The target is a BED-type domain-containing protein from Agaricales, possibly just one domain of it.

Target sequence: MQGIQYRFPSDKFEVALRKVTANSDPEWRIKCLDCPGKLFKPGPGETLSNFEVHLRNKTHRRVVEKRVAATSSGS

Starting nanobody (VHH), numbered sequentially along the chain: QVQLQESGGGLVQAGGSLRLSCAASGSGFIPMLMGWYRQAPGKQRELVAHSSTTGITHYADSVKGRFTISRDNAKNTVYLQMNSLKPEDTAVYYCNAIALLPDQRLREYWGQGTQVTVSS

Backbone model:
Amino acid sequence: MQGIQYRFPSDKFEVALRKVTANSDPEWRIKCLDCPGKLFKPGPGETLSNFEVHLRNKTHRRVVEKRVAATSSGS
Amino acid sequence: QVQLQESGGGLVQAGGSLRLSCAASGSGFIPMLMGWYRQAPGKQRELVAHSSTTGITHYADSVKGRFTISRDNAKNTVYLQMNSLKPEDTAVYYCNAIALLPDQRLREYWGQGTQVTVSS
């Protein structure tokens, strides 16, 4: 199975810890670095399936392509 | 699977320094978030610091300015430089990682813990 980083090599993401109330387990979220303010819950079985829907989104793809083009031209 | 190996704990006088290290080992994983928690006797485990793959860090208020987290992504290793140590820093320090596994799942891992004891 090819991993998400292999299938989306230009995309940037990280894990952020969302602290909840006392006596609750901490929750982590996937953070898209090209789309500020968007945090994604893990999919079923703690997978990246919800995040992958975002990665395939046309608006998101345009944002990534713009960044990659700007980076290649030395901007 | 992922294993976390801590080192660097010990006994130190107040005002002293220690540097903790934690190396993550395994096959095909990516440590997306690495950090340190601590647990003193009779207290709940608390976050000390964590660092993301892009270098974004967070510190507990009680350690800001005294502790510095850093990581070497090539070695899957996180470090905690602890300066100006106080007796209240005495605890077992646990390495923690949220890793992306080859099956594309995120999993949380804990080290065994390393004791830090700060004498007055």

All structures and binding effects described here are computed, not measured.

## Round 1: H50Y/S52T

Both mutations are in the binder's CDR2, where H50 grazes target L17 and S52 hydrogen-bonds to target E14. The variant is predicted to bind better than the starting design and becomes the current lead.

Y50 packs against L17, while T52 keeps the bond to E14 and also rests against it. Binder Y37, in the framework, picks up target D25 and P26. The larger side chains probably fit the target strand more closely, though their contributions cannot be separated.

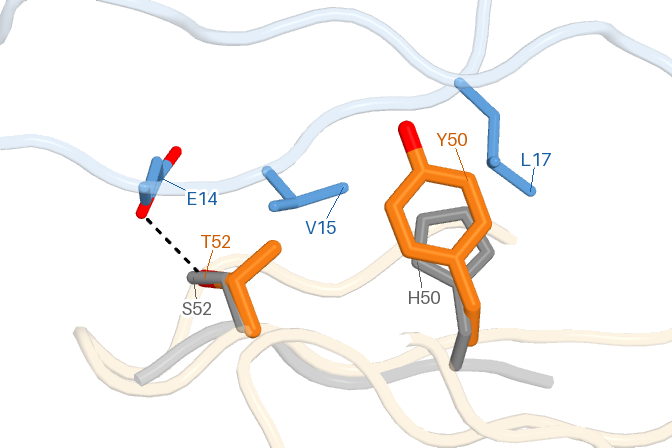
H50Y and S52T beside target E14, V15 and L17, with old side chains in gray, new ones in orange and target residues in blue. These views use one predicted model apiece and draw its polar contacts as dashes; the text goes by what most predictions agree on, which may be fewer bonds.

## Round 2: M32E/Q104M

In CDR1, M32 lies across target F13, E14 and V15. In CDR3, Q104 touches target G3 and hydrogen-bonds to the backbone of I4. Predicted binding is worse, so the current lead stays.

The pose shifts. E32 retains F13 and V15, and M104 settles among target I4, L48, F51 and E52, but binder L33 loses target A16 and L17. The CDR3 gains may not make up for a looser hold on the strand.

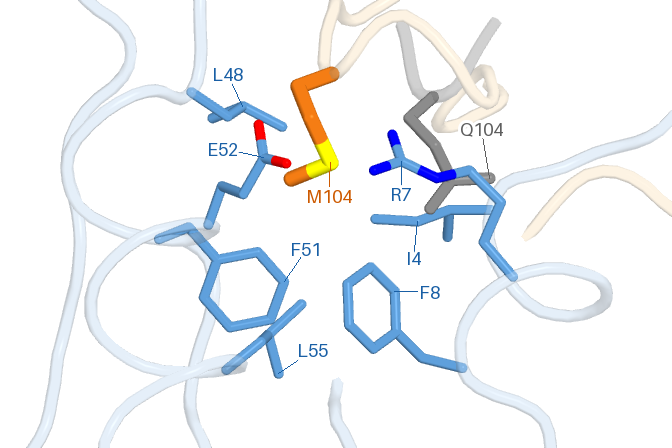
Q104M among target I4, L48, F51 and E52, with the old binder laid onto the new pose.

## Round 3: I30E/M32E

Two CDR1 residues become glutamate: I30, which brushes target Q5, and M32, which covers target F13 to V15. The pair is predicted to bind far worse and is dropped.

No reliable pose emerges, so there are no new contacts to read. Adding two negative charges near target E14 may be unfavorable in this background, but that is conjecture.

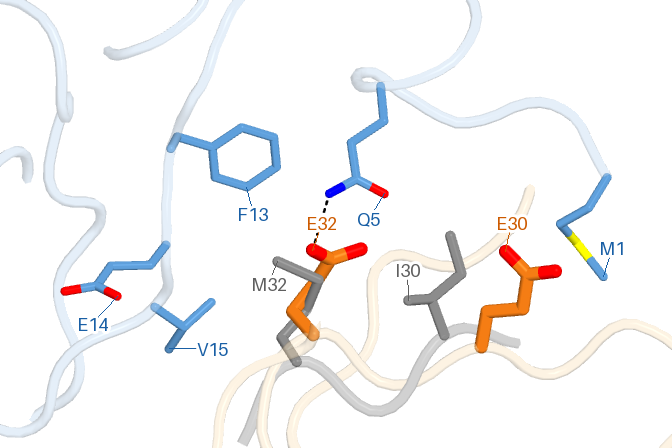
I30E and M32E with target Q5, F13, E14 and V15.

## Round 4: I30E/T52N/I56T

Binder I30 makes only light contact with target Q5. In CDR2, T52 bonds to and packs against target E14, and I56 skims target E14 and K31. This combination is predicted to bind better, and all three mutations are carried forward.

Each new residue adds a hydrogen bond: E30 to Q5, T56 to E14, and N52 to the backbone of target V15 while still holding E14. Trading marginal hydrophobic contacts for polar ones plausibly suits this surface. I30E is evidently tolerated in this company.

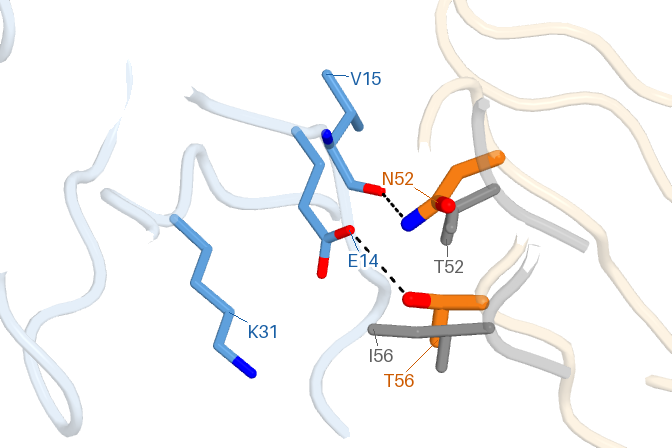
T52N and I56T next to target E14, V15 and K31.

## Round 5: Y50I/T56P

In the current lead's CDR2, Y50 rests on target L17 and T56 hydrogen-bonds to target E14. With both replaced, the design is predicted to bind worse and is set aside.

I50 still reaches L17, but P56 has no hydroxyl to offer E14 and makes no lasting contact. Framework contacts also go, including the salt bridge from binder R45 to target D25. Either loss could contribute.

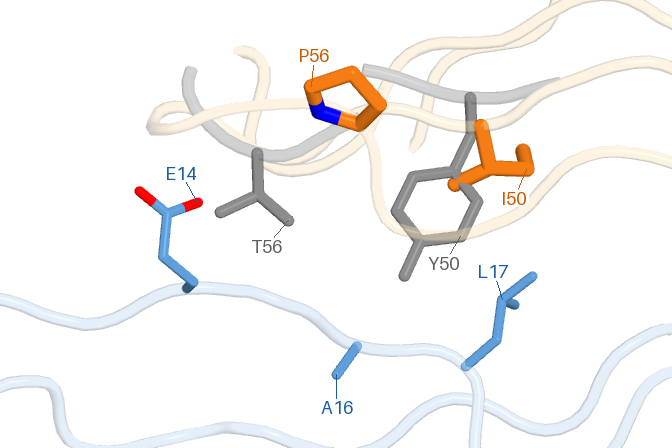
Y50I and T56P with target E14, A16 and L17.

## Round 6: T53S/T54A

CDR2 residue T53 just reaches target F13 and E14. Its neighbor T54 hydrogen-bonds to E14 and packs against both it and target L33. Predicted binding is essentially unchanged, and the current lead is kept.

S53 has no stable contact, and A54 touches E14 without the bond, while binder Q44 gains target N23. The T54 bond seems dispensable, perhaps because binder N52 and T56 also engage E14.

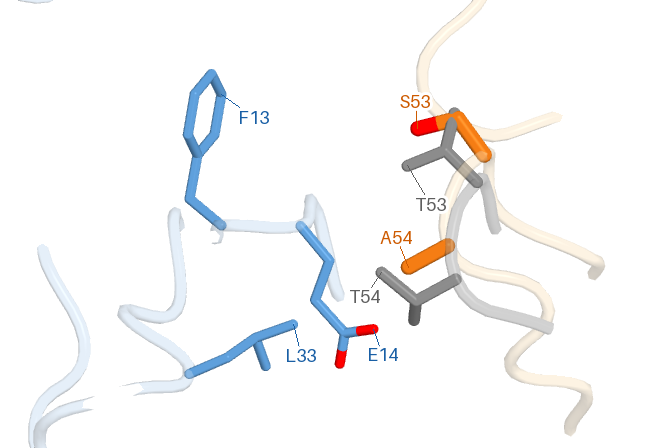
T53S and T54A near target F13, E14 and L33.

## Round 7: L33F/Y50D

Binder L33, in CDR1, sits on target V15, A16 and L17, and Y50 shares L17 with it. The result is predicted to bind much worse, and neither mutation is kept.

The binder cannot be placed with confidence. Phenylalanine may crowd the strand, and aspartate would bring a charge against a leucine, but neither explanation is isolated.

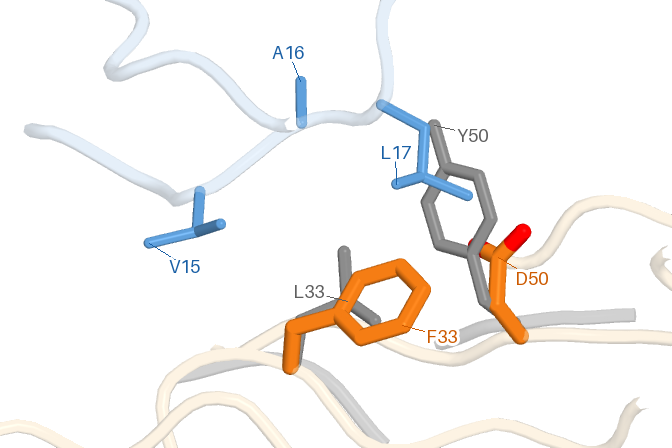
L33F and Y50D alongside target V15, A16 and L17.

## Round 8: Y50H/Q104E

Binder Y50, on target L17, reverts to histidine. Q104, which contacts target G3 and the I4 backbone, becomes acidic. This variant is predicted to bind worse than the current lead, which stays.

E104 keeps those contacts and forms a salt bridge with target R7, but also lies near the negative charge of target E52. H50 still meets L17, although binder R45 loses its bridge to target D25. Repulsion from E52 and the smaller ring at position 50 may outweigh the new ion pair.

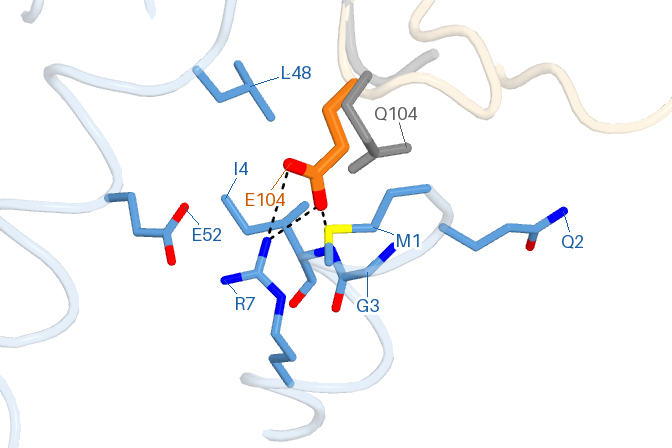
Q104E with target G3, I4, R7 and E52.

## Round 9: M32E/I98L

M32 in CDR1 now packs against target F13 and V15, and I98 in CDR3 against target V15 and W28. Binding is predicted to be better, making this the current lead.

E32 keeps only V15 and L98 only W28, and binder E30 loses its bond to target Q5. Elsewhere, Y50 gains target A16 and Q104 forms a backbone hydrogen bond with target L48. The mutated residues' own contacts do not explain the gain, which may come from a subtle reseating. Given rounds 2 and 3, the effect of M32E may depend on its surroundings.

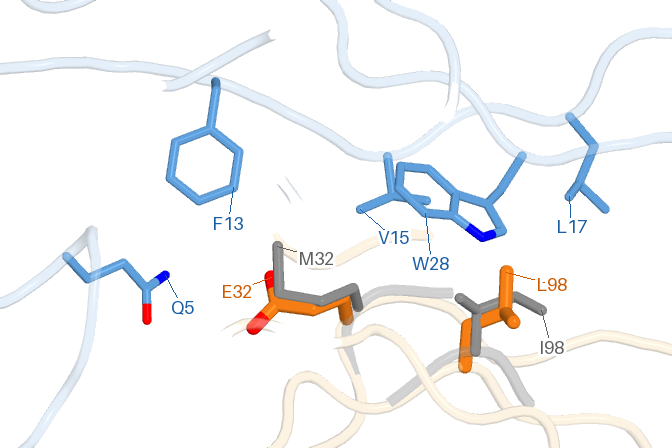
M32E and I98L beside target F13, V15 and W28.

## Round 10: L33Y/N52T/L100I

Each CDR takes one mutation. Binder L33 covers target V15 to L17, N52 bonds to target E14 and the V15 backbone, and L100 leans on target L48. The triple mutant is predicted to bind far worse and is discarded.

There is no trustworthy pose to inspect. T52 was tolerated earlier, and this is the second aromatic at position 33 to accompany such a result. Crowding there is a reasonable suspicion, though L100I may also matter.

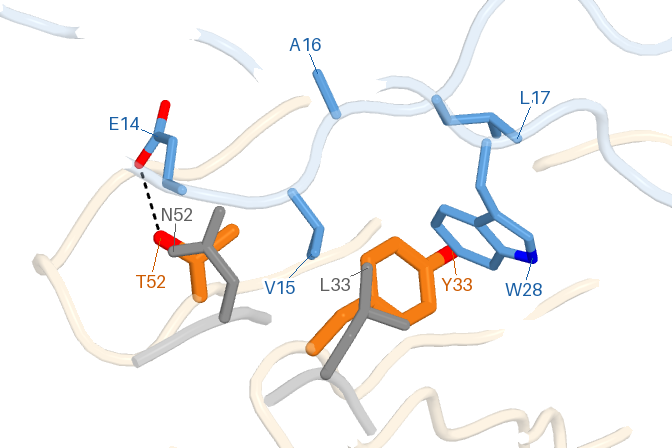
L33Y and N52T with target E14 to L17 and W28.

## Round 11: H58N/Q104M/E108N

Neither H58 in CDR2 nor E108 in CDR3 holds a steady contact. Q104 hydrogen-bonds to target R7 and pairs backbones with target L48. The new design is predicted to bind better and takes over as the current lead.

M104 preserves the backbone bond and packs against target R7 and F8, while N58 and N108 remain unengaged. Binder E32 and L100 both gain target I4, with E32 bonding to its backbone, although N52 loses its bond to target E14. Closer packing around the target's N-terminal helix is the likely benefit. Methionine cannot take sole credit, since it also featured in round 2 and the asparagines could act indirectly.

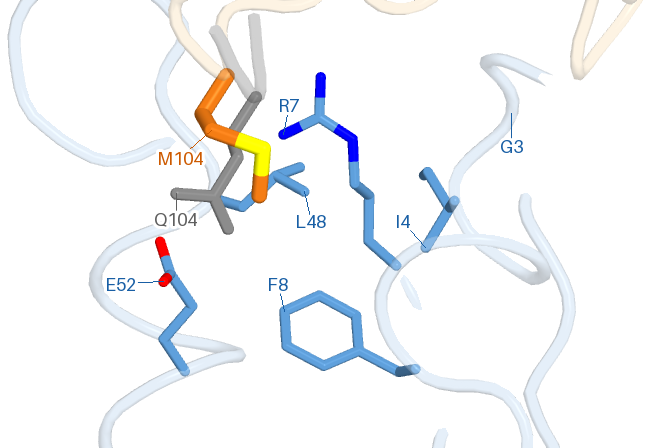
Q104M among target I4, R7, F8 and L48.

## Round 12: E30I/N52T/M104Q

Three binder positions return to earlier residues. E30 lightly touches target M1 to G3, N52 bonds to the target V15 backbone, and M104 lies against target R7 and F8. Predicted binding is much worse, and the current lead stands.

In a shifted pose, binder I30 has no stable partner, T52 bonds to target E14 instead of V15, and Q104 turns to target G3 and the I4 backbone. Binder E32 lets go of I4. Losing both the packing around R7 and the V15 bond probably contributes.

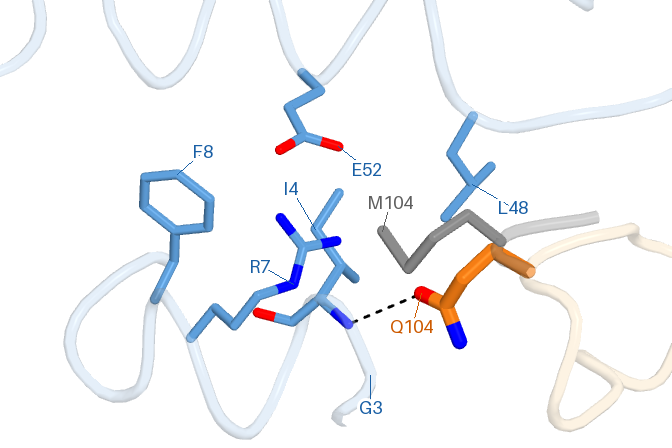
M104Q with target G3, I4, R7 and F8.

## Round 13: G28T/L100E

G28 in CDR1 grazes target Q2, while L100 in CDR3 packs against target I4 and L48. These mutations give a design predicted to bind far worse, and they are not retained.

T28 finds no lasting contact. E100 leaves the hydrophobic pair to bond with the backbone of target M1 and Q2, and binder E32 likewise moves from I4 to M1. Bonds to a presumably flexible chain end seem a poor substitute for leucine packing between helical residues.

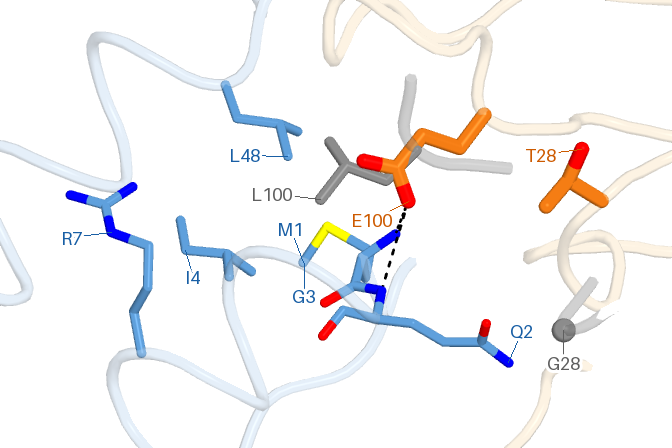
G28T and L100E near target M1, Q2, I4 and L48.

## Round 14: L100W/P102E/M104K

All three sites are in CDR3. L100 contacts target I4 and L48, the P102 backbone hydrogen-bonds to target R7, and M104 rests on target R7 and F8. The variant is predicted to bind much worse, leaving the current lead in place.

W100 keeps only L48, E102 has no steady partner, and K104 merely skims target E46 to L48. Binder E32 and L106 also lose I4. The added bulk and charges appear to pull the loop off the N-terminal helix, with lysine possibly repelled by R7.

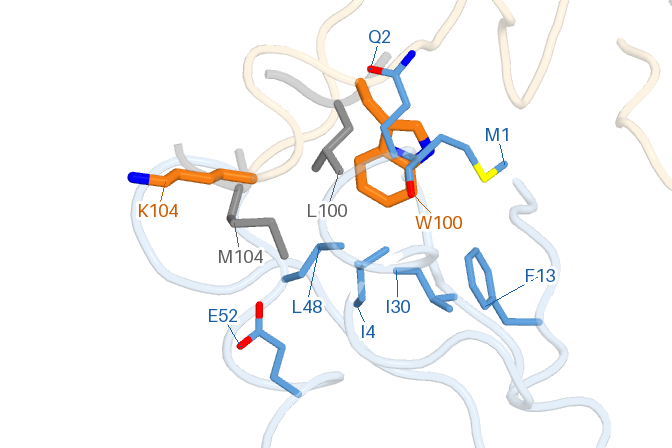
L100W and M104K with target I4, F13, L48 and E52.

## Round 15: Y50E/L98Y/M104F

Binder Y50 packs against target A16 and L17 and hydrogen-bonds to the L17 backbone. In CDR3, L98 meets target W28, and M104 meets target R7 and F8. Far worse binding is predicted, so the set is rejected.

Modelling yields no dependable pose. As in round 7, an acid at position 50 probably suits the nonpolar patch poorly, and the two new rings in CDR3 may be hard to accommodate.

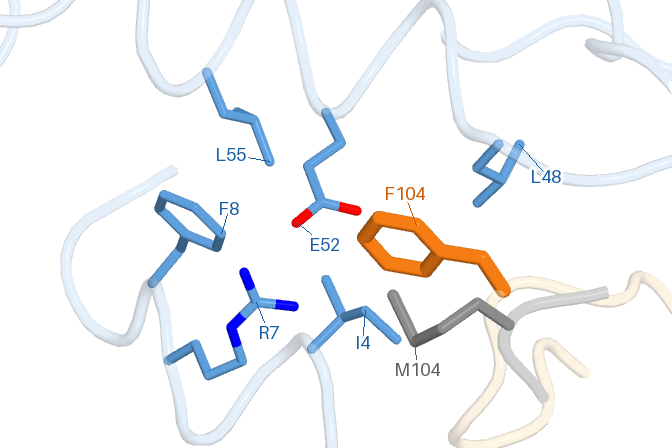
M104F amid target I4, R7, F8, L48, E52 and L55.

## Round 16: Y50H/M104F

Histidine replaces binder Y50, which holds target A16 and L17, and phenylalanine replaces M104, which contacts target R7, F8 and the L48 backbone. This design is predicted to bind far worse than the current lead and is not adopted.

H50 touches L17 but loses A16 and the backbone bond, and F104 retains only R7. Framework contacts with target L17, N23 and D25 also disappear. Histidine probably lacks tyrosine's reach, and a rigid ring may not fit where flexible methionine does.

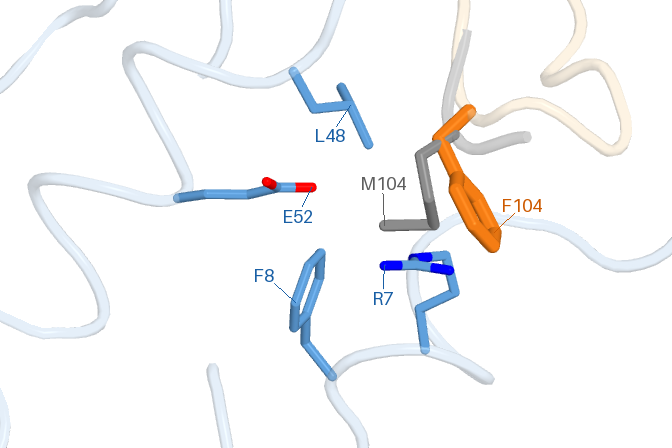
M104F beside target R7, F8, L48 and E52.

## Round 17: E32M/Y50H/L98V

Binder E32 bonds to the target I4 backbone and packs against I4 and V15. Y50 holds target A16 and L17, and L98 sits on target W28. The mutant is predicted to bind much worse, so the current lead is unchanged.

The binder shifts, with M32 on target F13 and V15 and away from I4. H50 keeps only its L17 packing, V98 scarcely reaches W28, and binder R45 loses its salt bridge to target D25. Lost backbone bonds and shorter side chains at 50 and 98 likely share the blame.

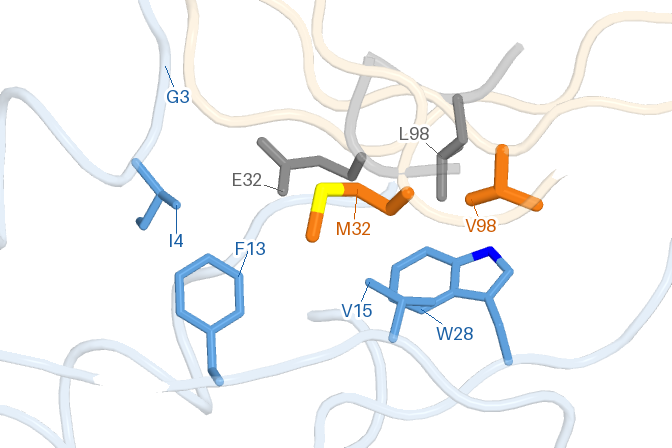
E32M and L98V with target I4, F13, V15 and W28.

## The final design and what the target favors

The best design overall comes from round 11 and is predicted to bind far better than the start, with a confidently modelled interface. It carries I30E/M32E/H50Y/S52N/I56T/H58N/I98L/Q104M/E108N.

Final sequence: QVQLQESGGGLVQAGGSLRLSCAASGSGFEPELMGWYRQAPGKQRELVAYSNTTGTTNYADSVKGRFTISRDNAKNTVYLQMNSLKPEDTAVYYCNALALLPDMRLRNYWGQGTQVTVSS

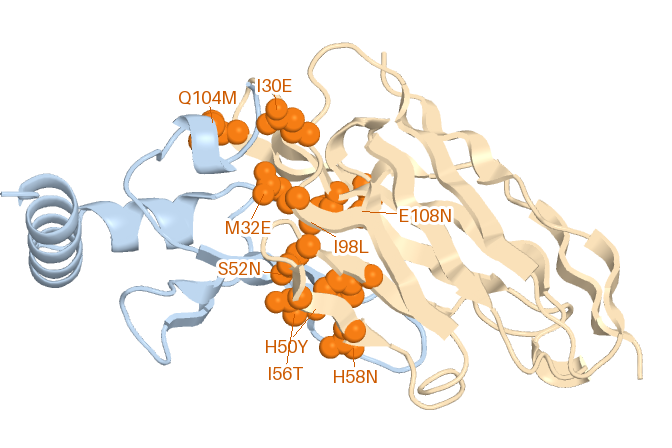
The whole final complex, with the target in pale blue, the binder in pale orange and side chains that differ from the start as orange spheres.

Because mutations came in groups, preferences at single positions are inferences. Along the target's E14 to L17 strand, the predictions favor leucine at binder position 33 and tyrosine at 50, which combines packing with a backbone hydrogen bond. Small polar residues suit the rest of this patch, with N52 bonding to the target V15 backbone and T56 to target E14. Positions 53 and 54 tolerate smaller side chains.

Around target I4, R7, F8, W28 and L48, the predictions favor nonaromatic hydrophobic side chains in CDR3: L98, L100, M104 and the unmutated L106. Backbone bonds from positions 104 and 106 to target L48 and E46 support them. Binder E32 fits when it can reach the I4 backbone. Framework residues Y37, Q44, R45 and L47, never varied, hold the target's N23 to P26 loop, and several poorer variants lose the R45 salt bridge.

The predictions argue against aromatics at binder positions 33, 98, 100 and 104, charges at 100 and 104, and exchanging Y50 for an acid, histidine or isoleucine.